The binder covers a patch of β-sheet and the neighbouring loops on a DUF4258 domain-containing protein from Ralstonia. The strands present aliphatic side chains and a tryptophan among charged residues, while the loops add a phenylalanine, prolines and several basic groups. All structures and binding effects described here come from computation, and none is an experimental finding.

Target sequence: MNKLITTIIFALLFIPQRHTMAAGKLVNEISATKKPERFKPNRVDNIVKKYITEGISKSTAKEILASEGFKVTEEETRQPIPDCPDCESSVVVGRYDHKPILSLVYDYGIAIEIGFRNGNVAVVRGWYVKNTY

Starting binder, a helical minibinder of 69 residues: MEELLEKYFDEMERAAKEKTEEEAEAYKEALLQEIAAKHPELSEADQAEFRSALNFVPFQHFGNFQYLN

Here is the predicted structure of the unmutated complex.
Amino acid sequence: MNKLITTIIFALLFIPQRHTMAAGKLVNEISATKKPERFKPNRVDNIVKKYITEGISKSTAKEILASEGFKVTEEETRQPIPDCPDCESSVVVGRYDHKPILSLVYDYGIAIEIGFRNGNVAVVRGWYVKNTY
Amino acid sequence: MEELLEKYFDEMERAAKEKTEEEAEAYKEALLQEIAAKHPELSEADQAEFRSALNFVPFQHFGNFQYLN
Repeated sequence: MNKLITTIIFALLFIPQRHTMAAGKLVNEISATKKPERFKPNRVDNIVKKYITEGISKSTAKEILASEGFKVTEEETRQPIPDCPDCESSVVVGRYDHKPILSLVYDYGIAIEIGFRNGNVAVVRGWYVKNTY
Repeated sequence: MEELLEKYFDEMERAAKEKTEEEAEAYKEALLQEIAAKHPELSEADQAEFRSALNFVPFQHFGNFQYLN
């Protein structure tokens, strides 16, 4: 019984990785946490901070997110990021959406917002979400 | 309470697909006013939960992180 369960879990981990682009360590660590409910995201700031350290440059933060498989954009905010009233108005956004191999729709996603002070990471916000498509 | 939340969440999902961001924001505020008026039994915490849930829809659809502030 335990051997069968272990074998199935192990095979599932290897098979998806062989058939799809492998998720990076950040995505994998977030995906291993509790699945979010439909109506609200789970905050994952503490996990993101392990990979996007305060004080690194904007270009380094963007490179890390891109290497982890995120779609990375730079955007302007209308209001300061919470907890950083002196942050720059420009933010870096990372989006990652998971599509199961046999699905036409995305089931879960990760959204990351990074704020900067003097060109260096000052605040990181992360959400693990159930997609609403 | 969960059935009610699902109803208004579904309404907001439909609105986000059919409306511009500005129109959807106005509709969201109208839904929140309706919830407060029709369901006086809801606590302030429950009403905040409705606002957070309804904000999640336009965040997902339009990509504006300000909805999560």

Helix 1 of the binder lies against target Arg38 and Phe39, helix 3 reaches from that loop to target Val129, and the C-terminal tail runs over the sheet around target Trp127. Each mutant is made from, and compared with, the parent sequence, meaning the best design so far. Residues belong to the binder unless marked as the target's.

## Mutant 1: position 65

The interface with the target after Phe65→Glu is plausibly less stable. In the parent sequence, this tail phenylalanine rests on target Val93, Ala111, Ile112, Glu113 and Trp127. The mutant cannot be placed reliably, so its contacts are unknown, but a carboxylate probably suits neither the hydrophobic surface nor the nearby target glutamate. Phe65 stays.

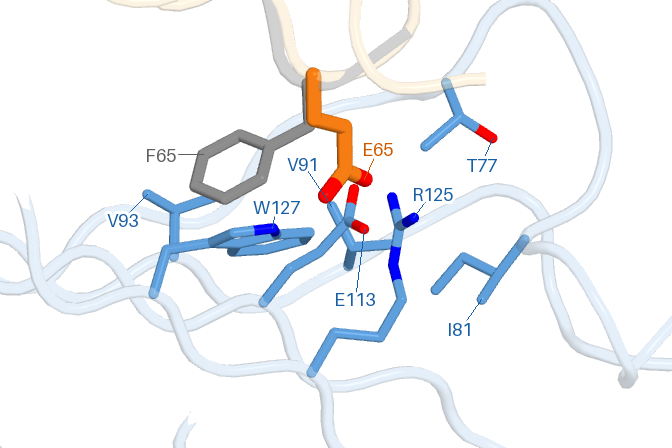
Phe65→Glu laid onto the parent pose, with the old side chain gray, the new one orange, and target residues including Val93, Glu113 and Trp127 blue. In every panel, a dashed line is a polar contact in that particular model; only those that persist from model to model count as bonds in the text.

## Mutant 2: positions 5, 56, 63 and 65

The bottom line on Leu5→Arg, Phe56→Met, Gly63→Asp and Phe65→Leu is much poorer predicted binding. Leu5 in helix 1 and Phe56 in helix 3 both lean on target Phe39, and Phe56 also reaches target Pro41 and Val129. Gly63, in the tail, grazes target Glu75. No convincing pose emerges for the mutant. Losing the rings at 56 and 65 could be to blame, as could the added charges, and the set is dropped.

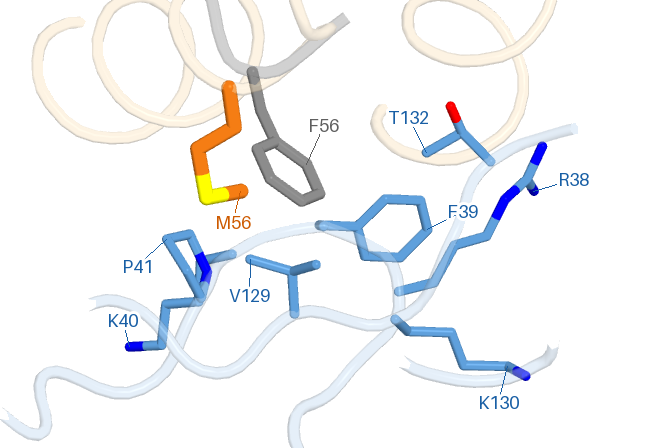
Phe56→Met laid onto the parent pose, near target Phe39, Pro41 and Val129.

## Mutant 3: positions 56, 63, 65 and 69

Make the swaps Phe56→Glu, Gly63→Tyr, Phe65→Met and Asn69→Val, and the design ends up a far weaker predicted binder. Its placement is uncertain, so we can only reason from the parent sequence, which stands. The same rings are gone, a charge arrives at a hydrophobic site, and glycine gives way to a bulky group. Terminal Asn69 sits against target Pro82 and hydrogen-bonds to target Arg125, a bond that a valine side chain cannot make.

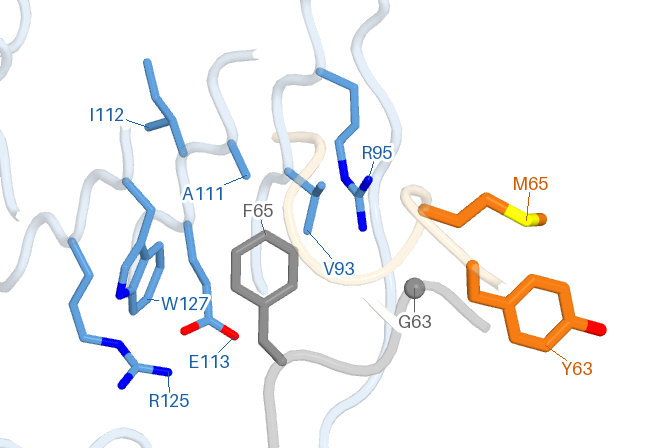
Phe65→Met and Gly63→Tyr laid onto the parent pose, with target Val93, Arg95 and Trp127.

## Mutant 4: positions 2 and 6

Computed against the parent sequence, Glu2→Lys with Glu6→Leu comes out negative for binding. Both are in helix 1, where position 2 makes no lasting contact before or after. Glu6 forms a salt bridge with target Arg38 and touches target Phe39, whereas leucine only brushes the arginine. Phe9, Asp10 and Glu13 let go of that arginine too. New contacts from Ala53, Phe59 and Asn69 apparently do not compensate, and neither swap is kept.

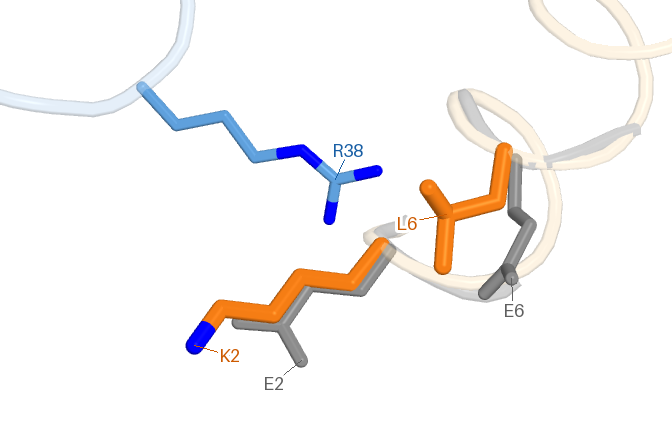
Glu6→Leu and Glu2→Lys with target Arg38, the old binder laid onto the new pose.

## Mutant 5: positions 5, 10, 59 and 69

After Leu5→Gln, Asp10→Glu, Phe59→His and Asn69→Ser, the modelled interface is much less stable. In the parent sequence, Leu5 meets target Phe39, Asp10 pairs with target Arg38, Phe59 in helix 3 skims target Arg95 and Ala111, and Asn69 bonds to target Arg125. Greater polarity at 5 and 59 or altered reach at 10 and 69 might matter, but there is no trustworthy pose to inspect. Nothing carries forward.

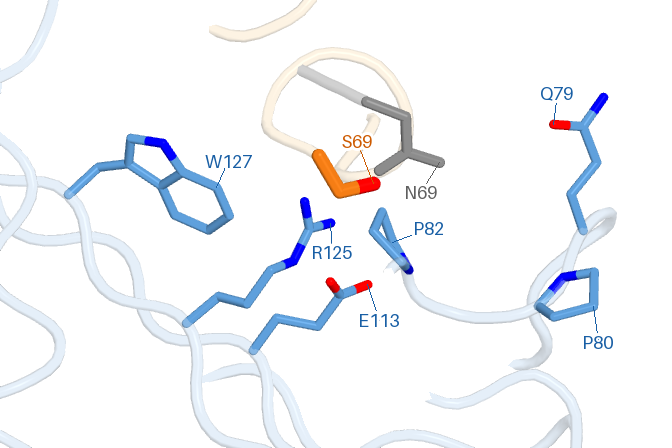
Asn69→Ser laid onto the parent pose, near target Pro82, Arg125 and Trp127.

## Mutant 6: positions 5 and 6

For Leu5→Ile with Glu6→Asp, the upshot is improved predicted binding. Isoleucine still lies against target Phe39, while the shorter aspartate leaves that ring but keeps the salt bridge to target Arg38. Elsewhere, Ala53 meets target Phe39, Phe59 meets target Val129, and the Phe62 backbone bonds to target Arg78. These gains may outweigh the release of target Arg38 by Phe9, Asp10 and Glu13. The swaps share the credit, and both enter the parent sequence.

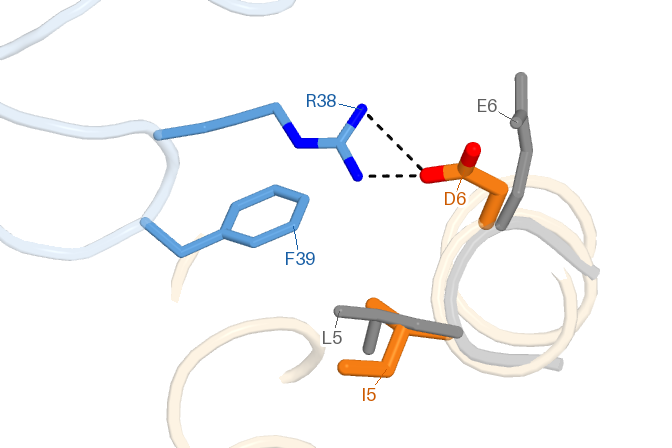
Glu6→Asp and Leu5→Ile with target Arg38 and Phe39, the old binder laid onto the new pose.

## Mutant 7: positions 9, 21, 62 and 68

Introduce Phe9→Tyr, Glu21→Ile, Phe62→His and Leu68→Asn, and the binder is expected to end up weaker. Tyr9 keeps its packing and adds a hydrogen bond to target Thr132, and Asn68 touches target Pro41 as well as Trp127. However, target Arg78 loses its salt bridge with position 21 in helix 2 and its bond to the backbone at 62. Gln60 also shifts its hydrogen bonding from target Thr132 to Asn131. The losses seem to dominate, and the set is discarded.

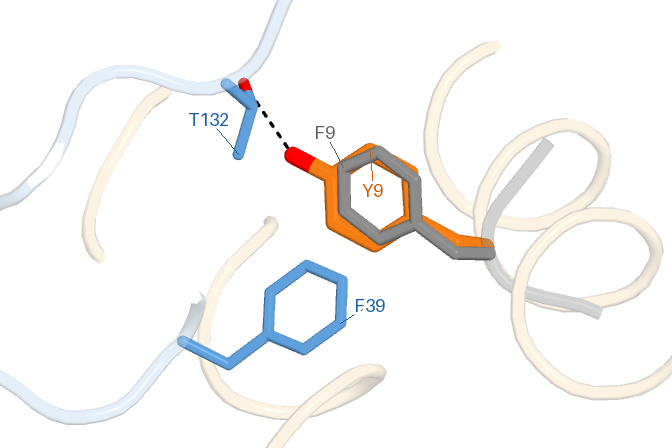
Phe9→Tyr beside target Phe39 and Thr132.

## Mutant 8: position 60

Set against the parent sequence, Gln60→Leu computes as unfavorable for binding. This helix 3 glutamine hydrogen-bonds to target Thr132 and rests on target Tyr133. Leucine has no amide to offer and settles on target Val129 instead. The binder shifts, recovering the contacts of Phe9, Asp10 and Glu13 with target Arg38 but giving up some packing by Phe56 and Phe59. That looks like a poor exchange here, and Gln60 stays.

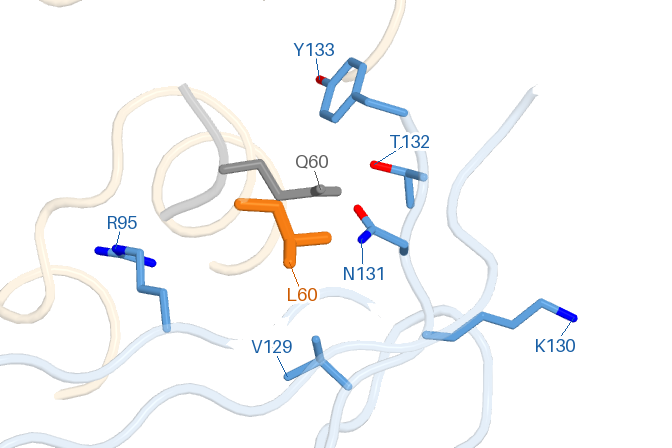
Gln60→Leu among target Val129, Thr132 and Tyr133.

## Mutant 9: positions 2 and 6 again

With Glu2→Lys and Asp6→Leu, the modelled interface is plausibly less stable. Position 2 loses its glancing contact with target Arg38, and Leu6 hardly reaches the arginine with which Asp6 forms a salt bridge. The likely cost is an ion pair surrendered with no packing in return, so the parent sequence is unchanged.

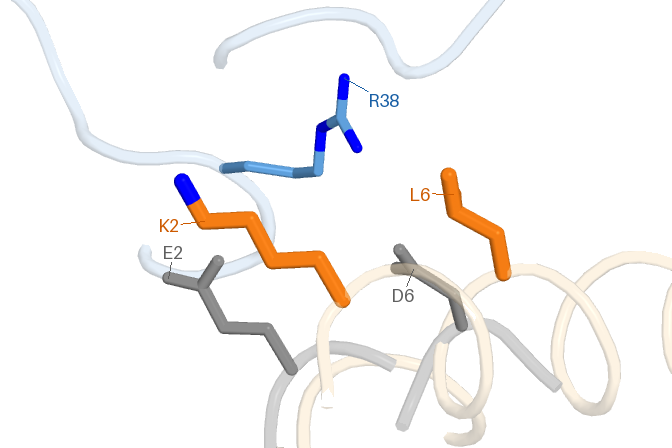
Asp6→Leu and Glu2→Lys with target Arg38.

## Mutant 10: positions 56 and 59

The bottom line on Phe56→Ile with Phe59→Asn is far poorer computed binding. Phe56 covers target Phe39, Pro41, Val129 and Thr132, and Phe59 covers target Arg95, Ala111 and Val129. A smaller branched side chain and a polar amide probably cannot replace this broad aromatic face of helix 3, and the mutant finds no dependable pose. Both rings stay, though we cannot tell which matters more.

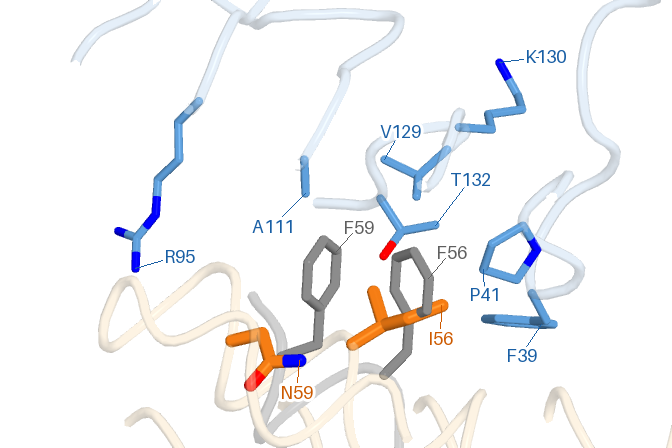
Phe56→Ile and Phe59→Asn with target Phe39, Pro41, Ala111 and Val129.

## Mutant 11: positions 6, 38, 52 and 64

Put in Asp6→Glu, Lys38→Glu, Ser52→Ala and Asn64→Ser, and the result is a weaker predicted binder. Position 6 keeps its salt bridge, binder position 38 in helix 2 stays off the interface, and position 52 in helix 3 still only grazes target Phe39. The visible change is at target Arg78, which loses the packing of Asn64 and its bonds to the Phe62 and Gly63 backbone. That loosening may explain the result, and the swaps are left behind.

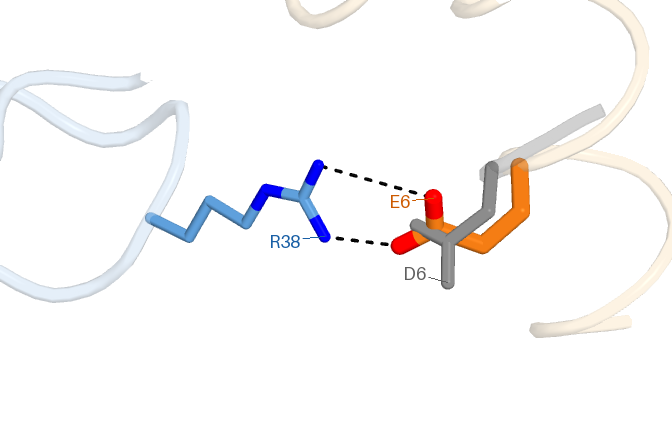
Asp6→Glu beside target Arg38.

## Mutant 12: positions 2, 24, 58 and 60

Computed against the parent sequence, the combination of Glu2→Lys, Ala24→Leu, Pro58→Gln and Gln60→Leu is positive for binding. The pose shifts, Lys2 pairs with target Glu37, and Leu60 lies against target Thr132 in place of the old hydrogen bonds. Phe9, Asp10 and Glu13 regain target Arg38, while Phe56, Phe59 and Phe62 give up some contacts.

Positions 24 and 58 make no persistent contact before or after, but removing a proline from helix 3 or enlarging a side chain in helix 2 could change how the helices sit. That might be why Lys2 and Leu60, both seen in losing mutants, fit here. All four swaps join the parent sequence.

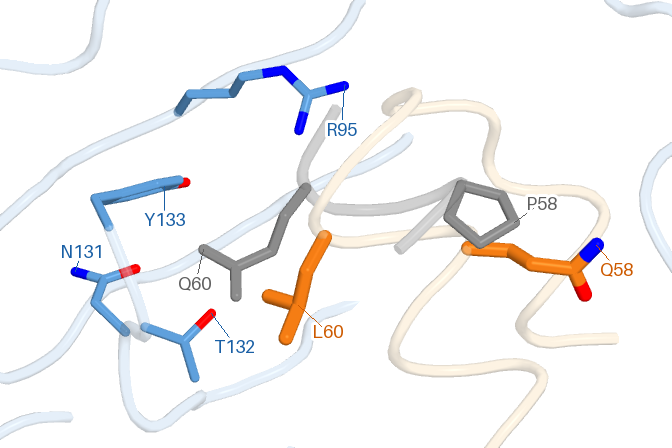
Gln60→Leu and Pro58→Gln with target Arg95, Thr132 and Tyr133.

## Mutant 13: position 6

The interface after Asp6→Leu is predicted to be more stable. The salt bridge goes, but leucine now nestles against target Arg38 and Phe39, and Phe56 picks up target Lys40. In mutants 4 and 9, the same leucine finds almost nothing to touch. Presumably the shifted pose brings it within reach, while Asp10 and Glu13 satisfy the arginine's charge. Leu6 is carried forward.

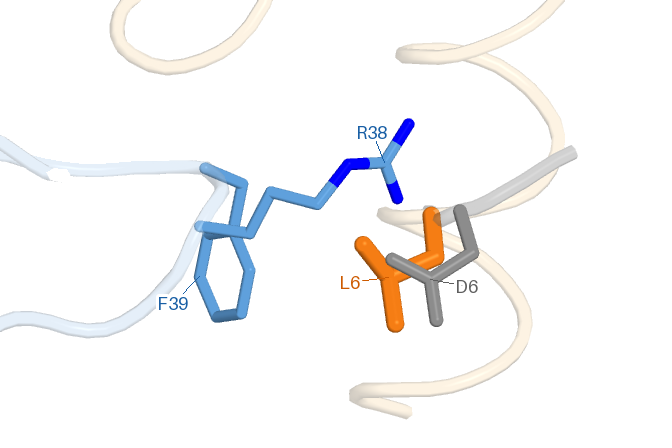
Asp6→Leu beside target Arg38 and Phe39.

## Mutant 14: position 13

For Glu13→Pro, the verdict is much poorer predicted binding. Glu13 forms a salt bridge with target Arg38 and a hydrogen bond with target Thr132, while proline merely touches target Tyr133. Lacking a backbone NH, it probably also distorts helix 1, which would explain why Lys2 and Leu6 come off target Phe39 and Lys2 off target Glu37. New contacts from Glu49 and Val57 do not rescue it, and Glu13 stays.

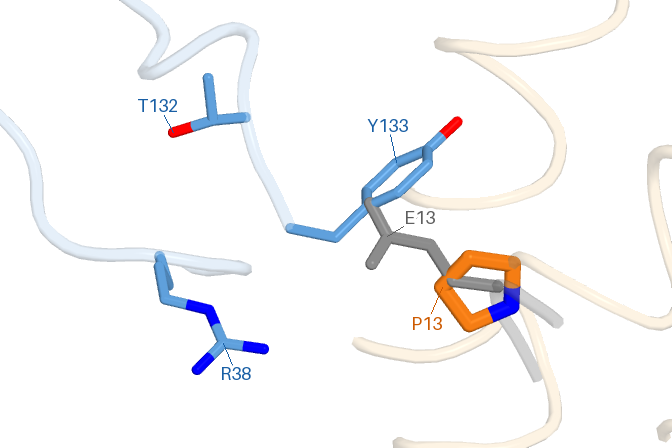
Glu13→Pro with target Arg38, Thr132 and Tyr133.

## Mutant 15: positions 2, 5, 38 and 69

Bring in Lys2→Glu, Ile5→Leu, Lys38→Glu and Asn69→Gln, and the binder ends up far weaker in the prediction. Positions 2 and 5 still touch target Phe39, and binder position 38 remains out of contact. But Glu2 now faces target Glu37 with a like charge, and the longer Gln69 loses the bond to target Arg125 and most of the contact with target Pro82. Either end of the chain could be responsible, and the set is dropped.

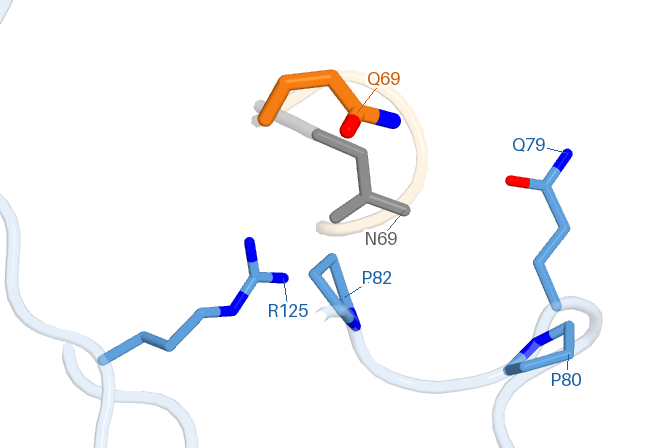
Asn69→Gln near target Pro80, Pro82 and Arg125.

## Mutant 16: position 68

Compared with the parent sequence, Leu68→Ile computes as negative for binding. Both isomers lie on target Trp127, so the contacts do not explain the difference. Branching closer to the backbone may suit the tail less well. Leu68 is retained.

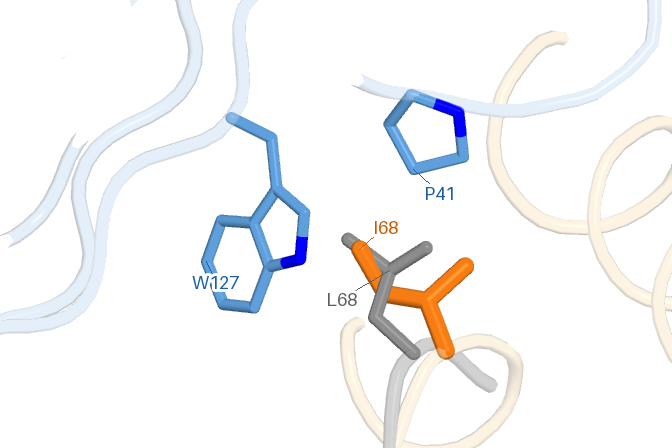
Leu68→Ile with target Pro41 and Trp127.

## Mutant 17: positions 13, 49, 53 and 68

After Glu13→Arg, Glu49→Asp, Ala53→Gly and Leu68→Val, the interface is expected to be much less stable. Arg13 reaches target Thr132 and Tyr133, but puts a positive charge next to target Arg38. In helix 3, Asp49 and Gly53 fall short of target Phe39, which also loses Lys2 and Ile5 while gaining Val57. Val68 still touches target Trp127. Repulsion and thinner packing probably both contribute, and none of the swaps is kept.

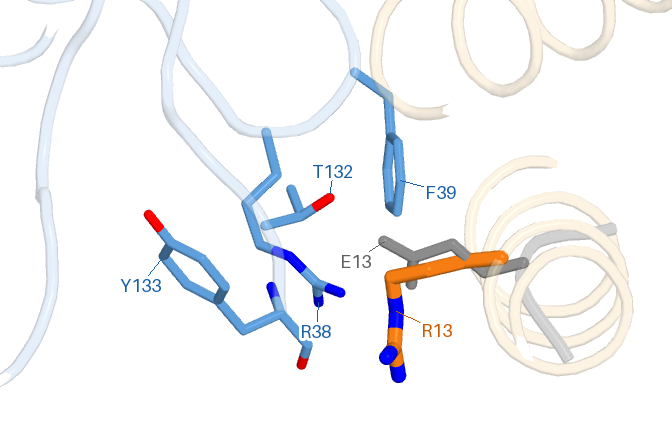
Glu13→Arg among target Arg38, Phe39, Thr132 and Tyr133.

## Mutant 18: position 69

The bottom line on Asn69→Leu is far poorer predicted binding. Leucine is similar in size and still meets target Pro82, but its side chain cannot accept a hydrogen bond from target Arg125. Since this is the only swap, it suggests that the polar contact matters a good deal. Asn69 stays.

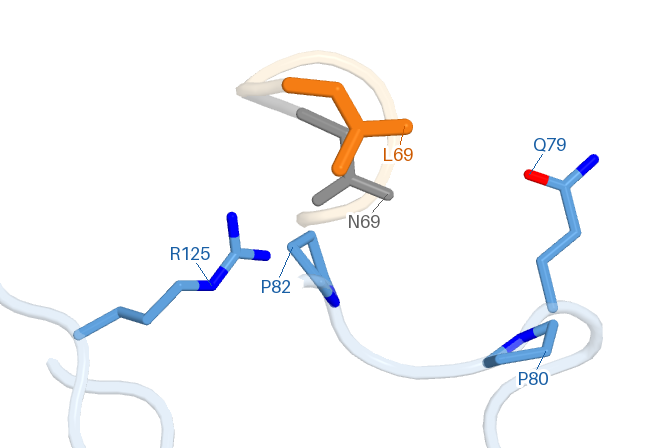
Asn69→Leu near target Gln79, Pro82 and Arg125.

## The best design and what the target wants

The best design is mutant 13: MKELILKYFDEMERAAKEKTEEELEAYKEALLQEIAAKHPELSEADQAEFRSALNFVQFLHFGNFQYLN

It carries Glu2→Lys, Leu5→Ile, Glu6→Leu, Ala24→Leu, Pro58→Gln and Gln60→Leu. Its interface is modelled with confidence, and it is predicted to bind far better than the starting binder.

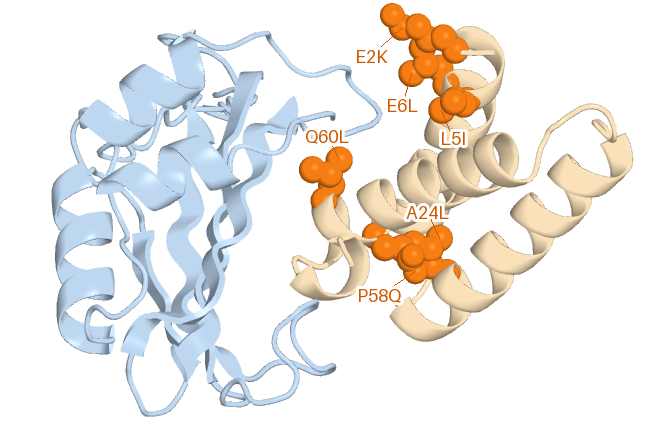
The whole final complex, with the target pale blue, the binder pale orange, and side chains that differ from the start as orange spheres.

Around target Phe39, the predictions favor a hydrophobic collar, supplied here by Ile5, Leu6, Phe9, Ala53 and Phe56. They also favor complementary charges beside it, with Asp10 and Glu13 facing target Arg38 and Lys2 facing target Glu37. Proline at 13 fares badly, as do mutants that bring a like charge up to either of those target residues.

On the sheet, they favor keeping the aromatic rings of Phe56, Phe59 and Phe65, although only position 65 is tested alone, and there a negative charge is the thing to avoid. The tail does best with leucine rather than a β-branched residue at 68, against target Trp127, and with asparagine at 69, whose short amide appears well placed for target Arg125.

Other preferences depend on the pose. Leucine at 60 loses alone but is part of a winning combination with Lys2, Leu24 and Gln58. At position 6, the predictions favor an acid until that combination is present, and then a leucine that can lie against target Arg38 and Phe39 while neighbouring binder acids take care of the charge.